Q: What are the two sequences?

A: The target is a DUF6922 domain-containing protein from Clostridia: MKLPDSFKRLFRNYNFQKIDTEKHDKMIIKTTLVLGTWEQILWLFEFYGKNKIGDVFREDLNGLRELPEPVVNLWGLLFLDEQQNVDEMERQEAESKLKKWSCRRWVPIDFVI

The starting design is a 67-residue minibinder: MSKLNKIMSKIFKKLFELLVEGDPSIKKKLKKLVDEAKDVFKDEKEDLSSPTVDFIEELLEKVEKRL

In silico complex, binder last:
């Protein structure tokens, strides 16, 4: 199926007409969790369901960790239990100490737009 | 855009601000917005699908617990 036209701005780097909700489900979910407006997030949860979105979120945390730290902290409220959130906070604090010694640049895109 | 969607959009943006910046003053503003959202949600939830009601309800609860 096709995404609603309201999603076109999230995927300006792509051929929007070729994006398929079934084939590109993980890309759509992760991009929307990072950059989506509230309305786009509502559509995402209505279309894929909380369980599917949560599975993709956790898969990223246990894999490539492409989701930015604030996105992980926000959606962890819904998709991680209390111990998992504590463990994630401890990991982030340790990583933050290391980043004080290296050049880092991180900006959530929805703060730019 | 509905009154609930406007408030939820503000909550969502403020939550990101809190998680990035950590400013305690954002917590107070966010708590106020969450309280307002609960009142409006009570009036508007009849117009929403069951999955959307459940999602908004859980999100507001989890955000409030963090505050």
């Amino acid at each position: 199926m096709k995404l609603p036209d309201s999603f076109k701005r999230l995927f300006r780097n792509y051929n929007f007409q070729k994006i398929d909700t079934e084939k590109h489900d993980k890309m759509i979910i992760k991009t929307t969790l990072v950059l989506g407006t509230w309305e786009q997030i509502l559509w995402l949860f209505e279309f894929y369901g909380k369980n599917k979105i949560g599975d993709v979120f956790r898969e990223d945390l246990n894999g490539l960790r492409e989701l930015p730290e604030p996105v992980v902290n926000l959606w962890g409220l819904l998709f991680l239990d209390e111990q998992q959130n504590v463990d994630e906070m401890e990991r982030q604090e340790a990583e933050s100490k290391l980043k004080k010694w290296s050049c880092r640049r991180w900006v959530p895109i929805d703060f730019v737009i | 855009m509905s009154k609930l969607n406007k408030i939820m959009s503000k909550i969502f943006k403020k939550l990101f601000e809190l998680l990035v910046e950590g400013d305690p003053s954002i917590k107070k503003k966010l708590k106020k917005l969450v309280d307002e959202a609960k009142d409006v949600f009570k009036d508007e939830k009849e117009d929403l699908s069951s999955p959307t009601v459940d999602f908004i309800e859980e999100l507001l609860e989890k955000v409030e617990k963090r505050l």

Q: Where do they meet?

A: Binder helices 1 and 3 cover a largely hydrophobic, helical patch including target W38, I41, L42, F45, L74, W75, L77 and L78, with E46 and K50 alongside. All structures and outcomes here come from predictions, not measurements. Each round mutates the baseline, the best binder so far.

Q: Binder S9 grazes target W38, while F55 packs against target W38, I41, L42, F45, W75 and L78. Does S9N/F55Y tighten or loosen the modelled complex?

A: It loosens it greatly, leaving no reliable pose. Burying a hydroxyl among hydrophobic residues may be costly, though S9N could contribute.

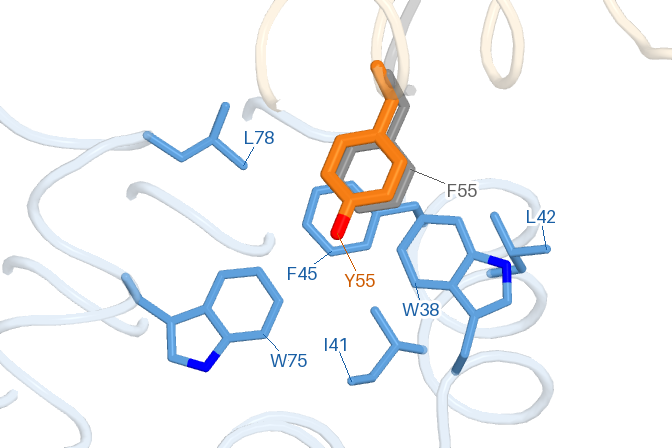
F55Y, with the old side chain gray, the new one orange, and target residues, including W38, F45 and W75, blue. The close-ups each come from a single predicted structure, whose polar contacts are dashed; a bond that most other predictions lack is treated as absent in the text.

Q: Binder L59 touches target W38 and L78. Would you expect L59F to help engagement?

A: Yes, it should help, and it joins the baseline. F59 contacts target W38 and W75, and binder F12 gains W38, although binder N5 loses its hydrogen bond there. An aromatic ring probably fits the two tryptophans better.

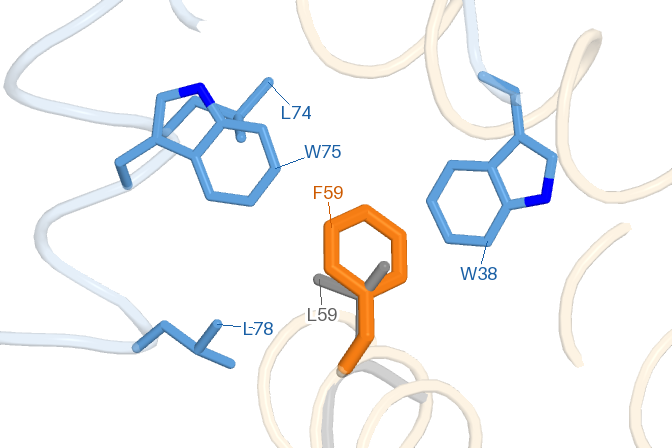
L59F with target W38, L74, W75 and L78.

Q: With binder F59 against those tryptophans, does F59Y weaken the predicted interaction?

A: Yes, sharply. Y59 keeps only target W75, while binder F12 loses target W38 and binder F16 loses target V71, despite a new contact elsewhere. The added hydroxyl seems to disturb the packing.

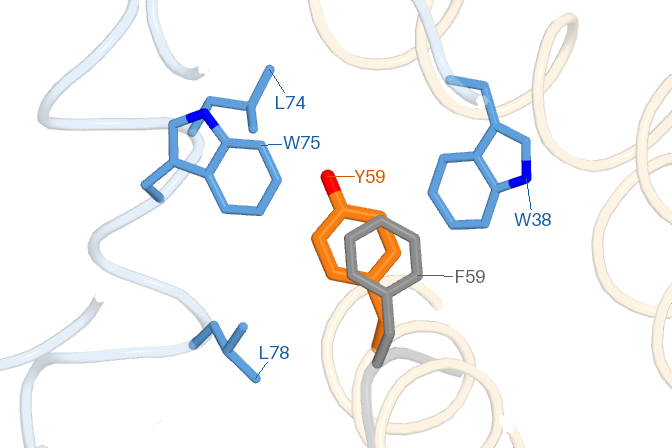
F59Y with target W38, L74, W75 and L78.

Q: Binder F16 touches target P70, V71 and L74, E58 salt-bridges target K50 and touches L78, and F59 meets the tryptophans. Is predicted binding preserved, improved or reduced after F16M/E58Q/F59I?

A: Much reduced. M16 loses target L74, Q58 trades the salt bridge for a hydrogen bond, and I59 only brushes target L78. Lost aromatic packing is a plausible cause, but no mutation is isolated.

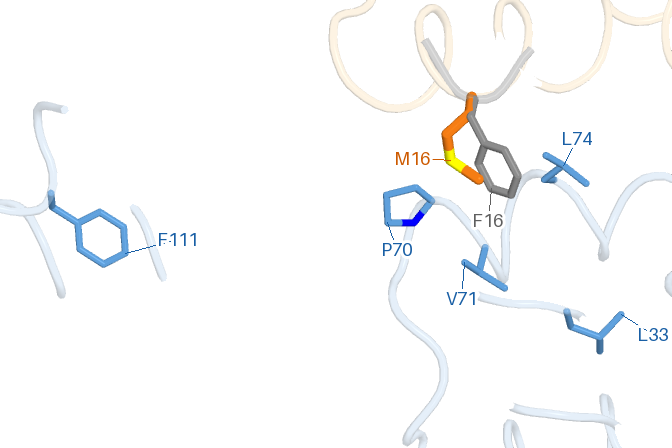
F16M with target P70, V71 and L74.

Q: Binder E21 has no steady target contact, and E58 has its salt bridge. Should we expect E21Q/E58M to improve the binder?

A: No, expect no meaningful change, so the baseline stays. Q21 remains uninvolved, and M58 packs against target K50 and L78. Added nonpolar contact may offset the lost charge pair.

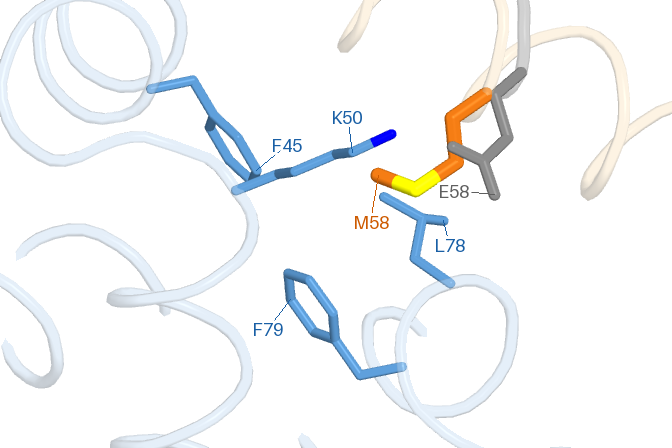
E58M with target F45, K50, L78 and F79.

Q: Binder F12 touches target W38, I41, L74 and W75, L33 makes no lasting contact, and K62 touches target L77. Does F12R/L33W/K62I tighten or loosen the modelled complex?

A: It tightens it, and all three carry forward. R12 retains target W38 and I41 and hydrogen-bonds to the backbone of target G36. I62 covers target L77 and L78, while W33 stays off the interface. The new bond and the nonpolar cover could both help, but their shares are unknown.

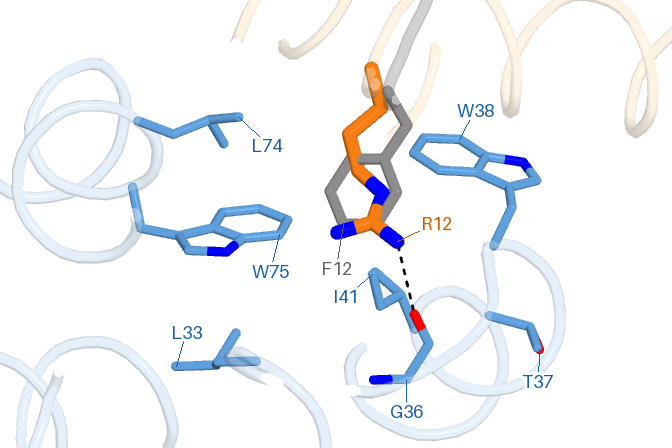
F12R with target G36, W38, I41, L74 and W75.

Q: Binder R12 now holds target G36, W38 and I41, and F59 the tryptophans. Would you expect R12S/F59A to help engagement?

A: No, it should hinder it severely, and no convincing pose emerges. Both replacements are probably too short to reach those partners.

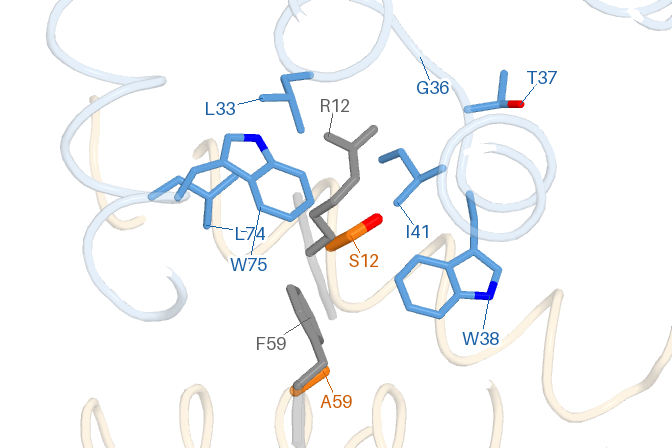
R12S/F59A with target G36, W38, I41 and W75.

Q: Binder S49 hydrogen-bonds to target E46, F55 fills the hydrophobic patch, and R66 touches target L77. Does S49M/F55K/R66Y weaken the predicted interaction?

A: Yes, greatly, and the binder moves. K55 bonds to the backbone of target R65, Y66 meets target L98 and W101, and M49 skims target Y14 and E66. Lysine likely suits the original patch poorly, though all three mutations may matter.

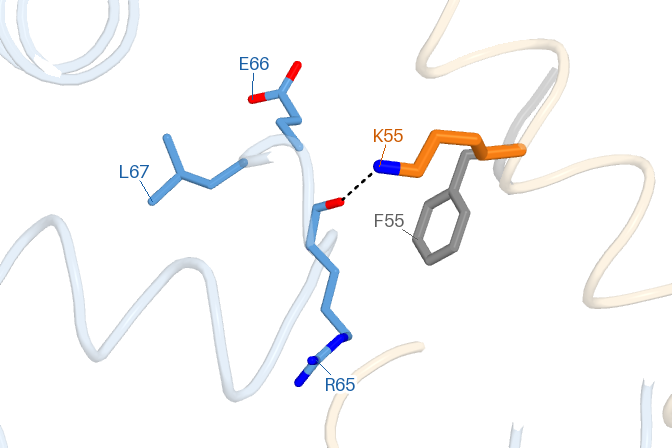
F55K with target R65, E66 and L67, the old binder overlaid on the new pose.

Q: Binder I56 currently rests against target L42. Is predicted binding preserved, improved or reduced after I56F?

A: Drastically reduced, with no dependable pose. The ring may be too bulky for this spot beside binder F55.

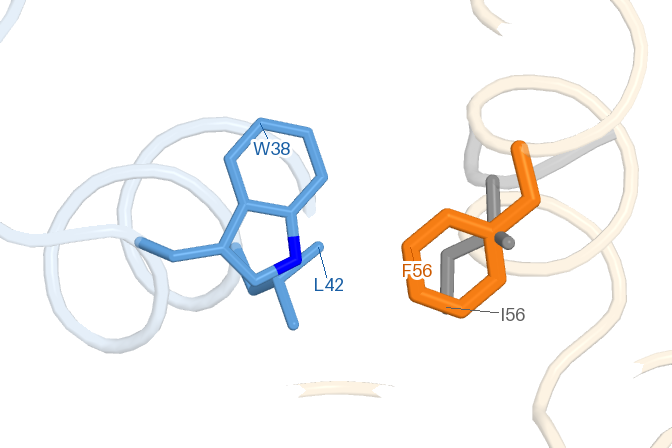
I56F with target W38 and L42.

Q: Binder R12 reaches target G36, W38 and I41, E58 meets K50 and L78, and F59 meets W38 and W75. Should we expect improvement from R12K/E58Q/F59L?

A: No, expect a steep decline, without a settled pose. Leucine already looked inferior at 59, and lysine may not reproduce arginine's backbone bond. Conservative-looking changes can add up.

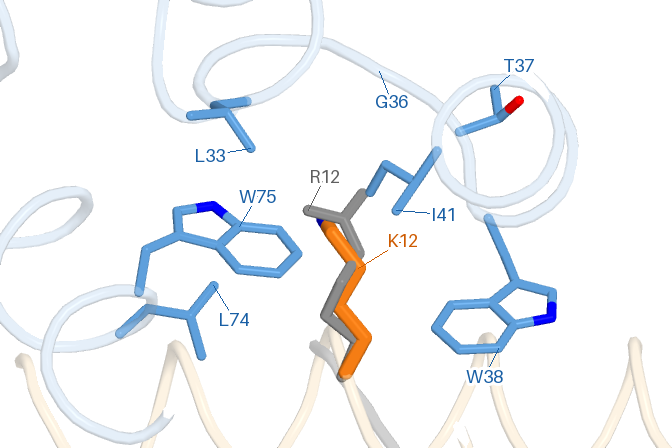
R12K with target G36, W38 and I41.

Q: Binder V20 no longer touches the target consistently. Does V20N tighten or loosen the modelled complex?

A: Neither; it is about the same, and V20 stays. N20 touches target P70 and hydrogen-bonds to target N73, but such a peripheral bond may merely replace one with water.

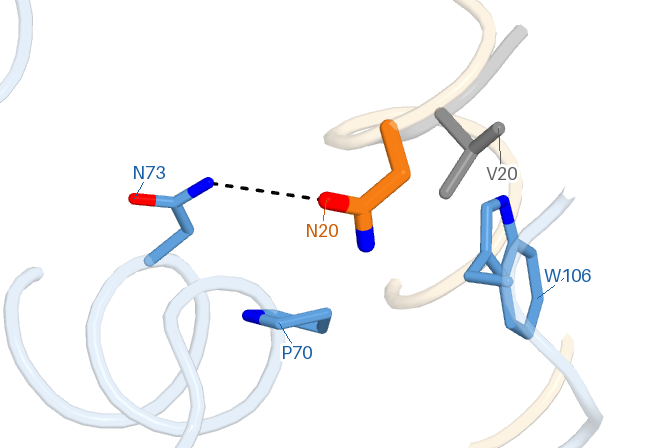
V20N with target P70, N73 and W106.

Q: Binder D23 lies in a loop without steady target contact, while T52 touches target L42 and hydrogen-bonds to E46. Would you expect D23S/T52I to help engagement?

A: Yes, it should help, and both enter the baseline. I52 packs against target L42 and E46, perhaps gaining more from nonpolar contact than it loses with the bond. S23 remains off the interface, but an indirect contribution is possible.

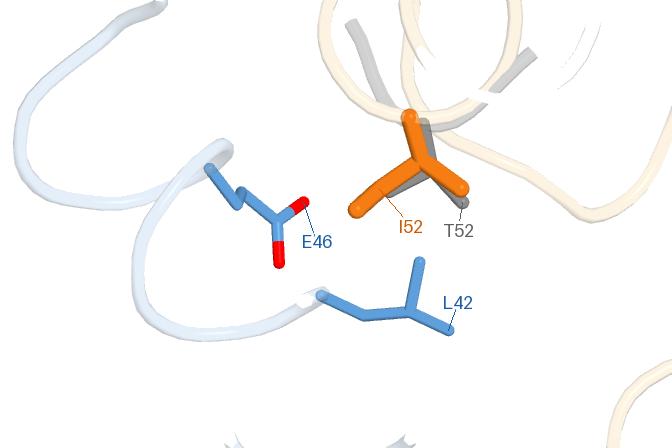
T52I with target L42 and E46.

Q: Binder S49 still bonds to target E46, and F55 occupies the patch. Does S49K/F55N weaken the predicted interaction?

A: Yes, heavily, and the pose becomes uncertain. Asparagine probably cannot replace the ring's packing, though losing the serine's bond may also count.

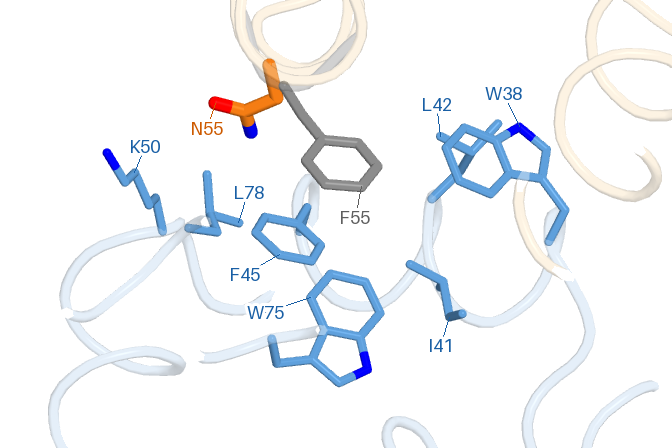
F55N with target W38, F45 and W75, the variant overlaid on the earlier pose.

Q: Given binder F55's hydrophobic partners, is predicted binding preserved, improved or reduced after F55Q alone?

A: Greatly reduced, with no trustworthy pose. This isolates position 55 and suggests that it needs a nonpolar ring, consistent with the tyrosine, lysine and asparagine variants.

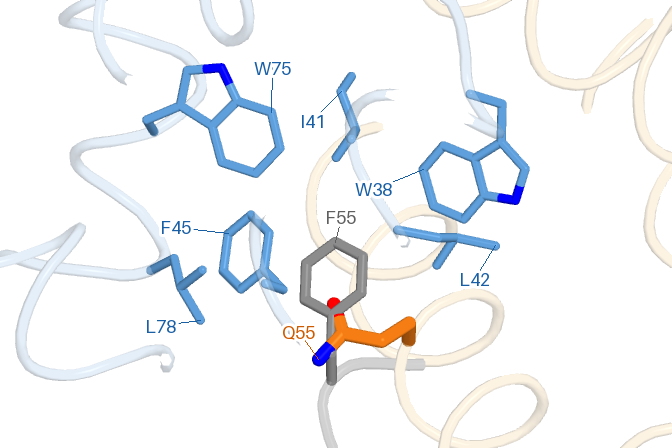
F55Q with target W38, I41, L42, F45, W75 and L78.

Q: Binder I62 covers target L77 and L78. Should we expect improvement from I62Y?

A: No, expect a large decline. Y62 keeps both leucines, but binder I56 loses target L42 and binder F59 loses target W75. The bulkier residue may pry helix 3 away.

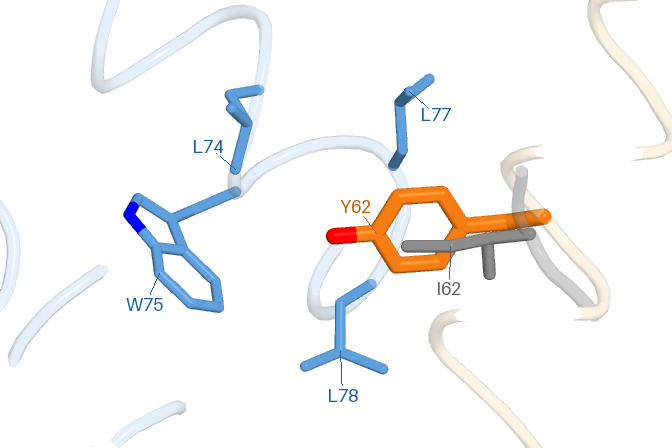
I62Y with target L74, W75, L77 and L78.

Q: Binder K3, early in helix 1, has no stable target contact. Does K3L tighten or loosen the modelled complex?

A: Neither, so K3 stays. Binder L19 gains target N73, but L3 itself remains clear of the target, which probably explains the small effect.

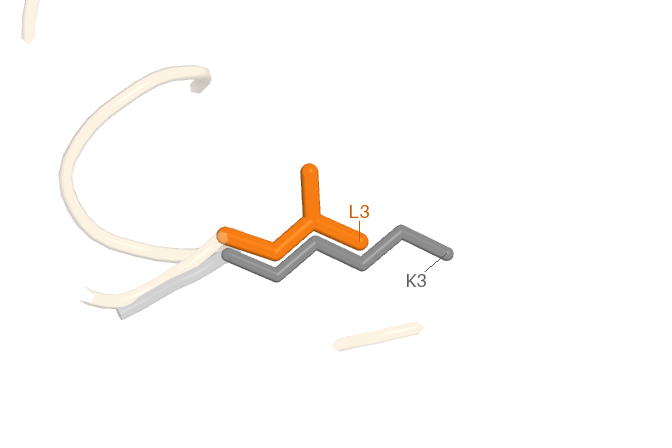
K3L, with no target residue close enough to draw.

Q: Which design is best overall?

A: The one carrying F12R/D23S/L33W/T52I/L59F/K62I, which has a confident modelled interface and is predicted to be far better than the start: MSKLNKIMSKIRKKLFELLVEGSPSIKKKLKKWVDEAKDVFKDEKEDLSSPIVDFIEEFLEIVEKRL

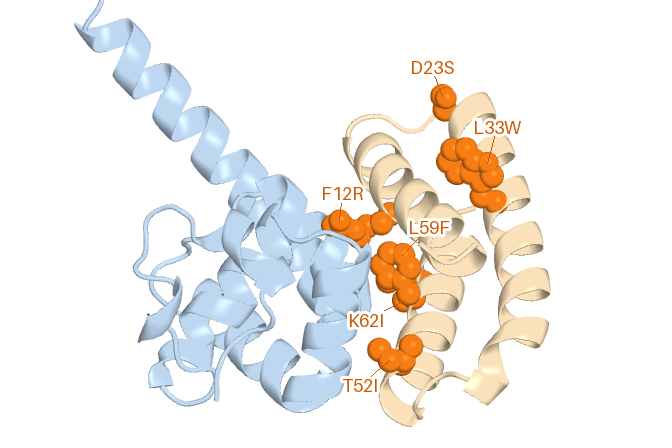
The final complex, target pale blue and binder pale orange, with side chains changed from the start as orange spheres.

Q: What does this target want from a binder?

A: The predictions favor phenylalanine at binder 55, filling the hydrophobic patch, and at 59, against target W38 and W75. Around them they favor isoleucine at 52 and 56, beside target L42, and at 62, over target L77 and L78. On binder helix 1, R12 reaches the target's G36 backbone, while L15, F16 and L19 cover target L74. The support for R12, I52 and I62 comes partly or wholly from combined mutations.

At the edge, binder S49 bonds to target E46, and 58 appears to accept glutamate or methionine beside target K50. The predictions argue against polar groups at 55, tyrosine or much smaller residues at 59, and aromatic bulk at 56 or 62.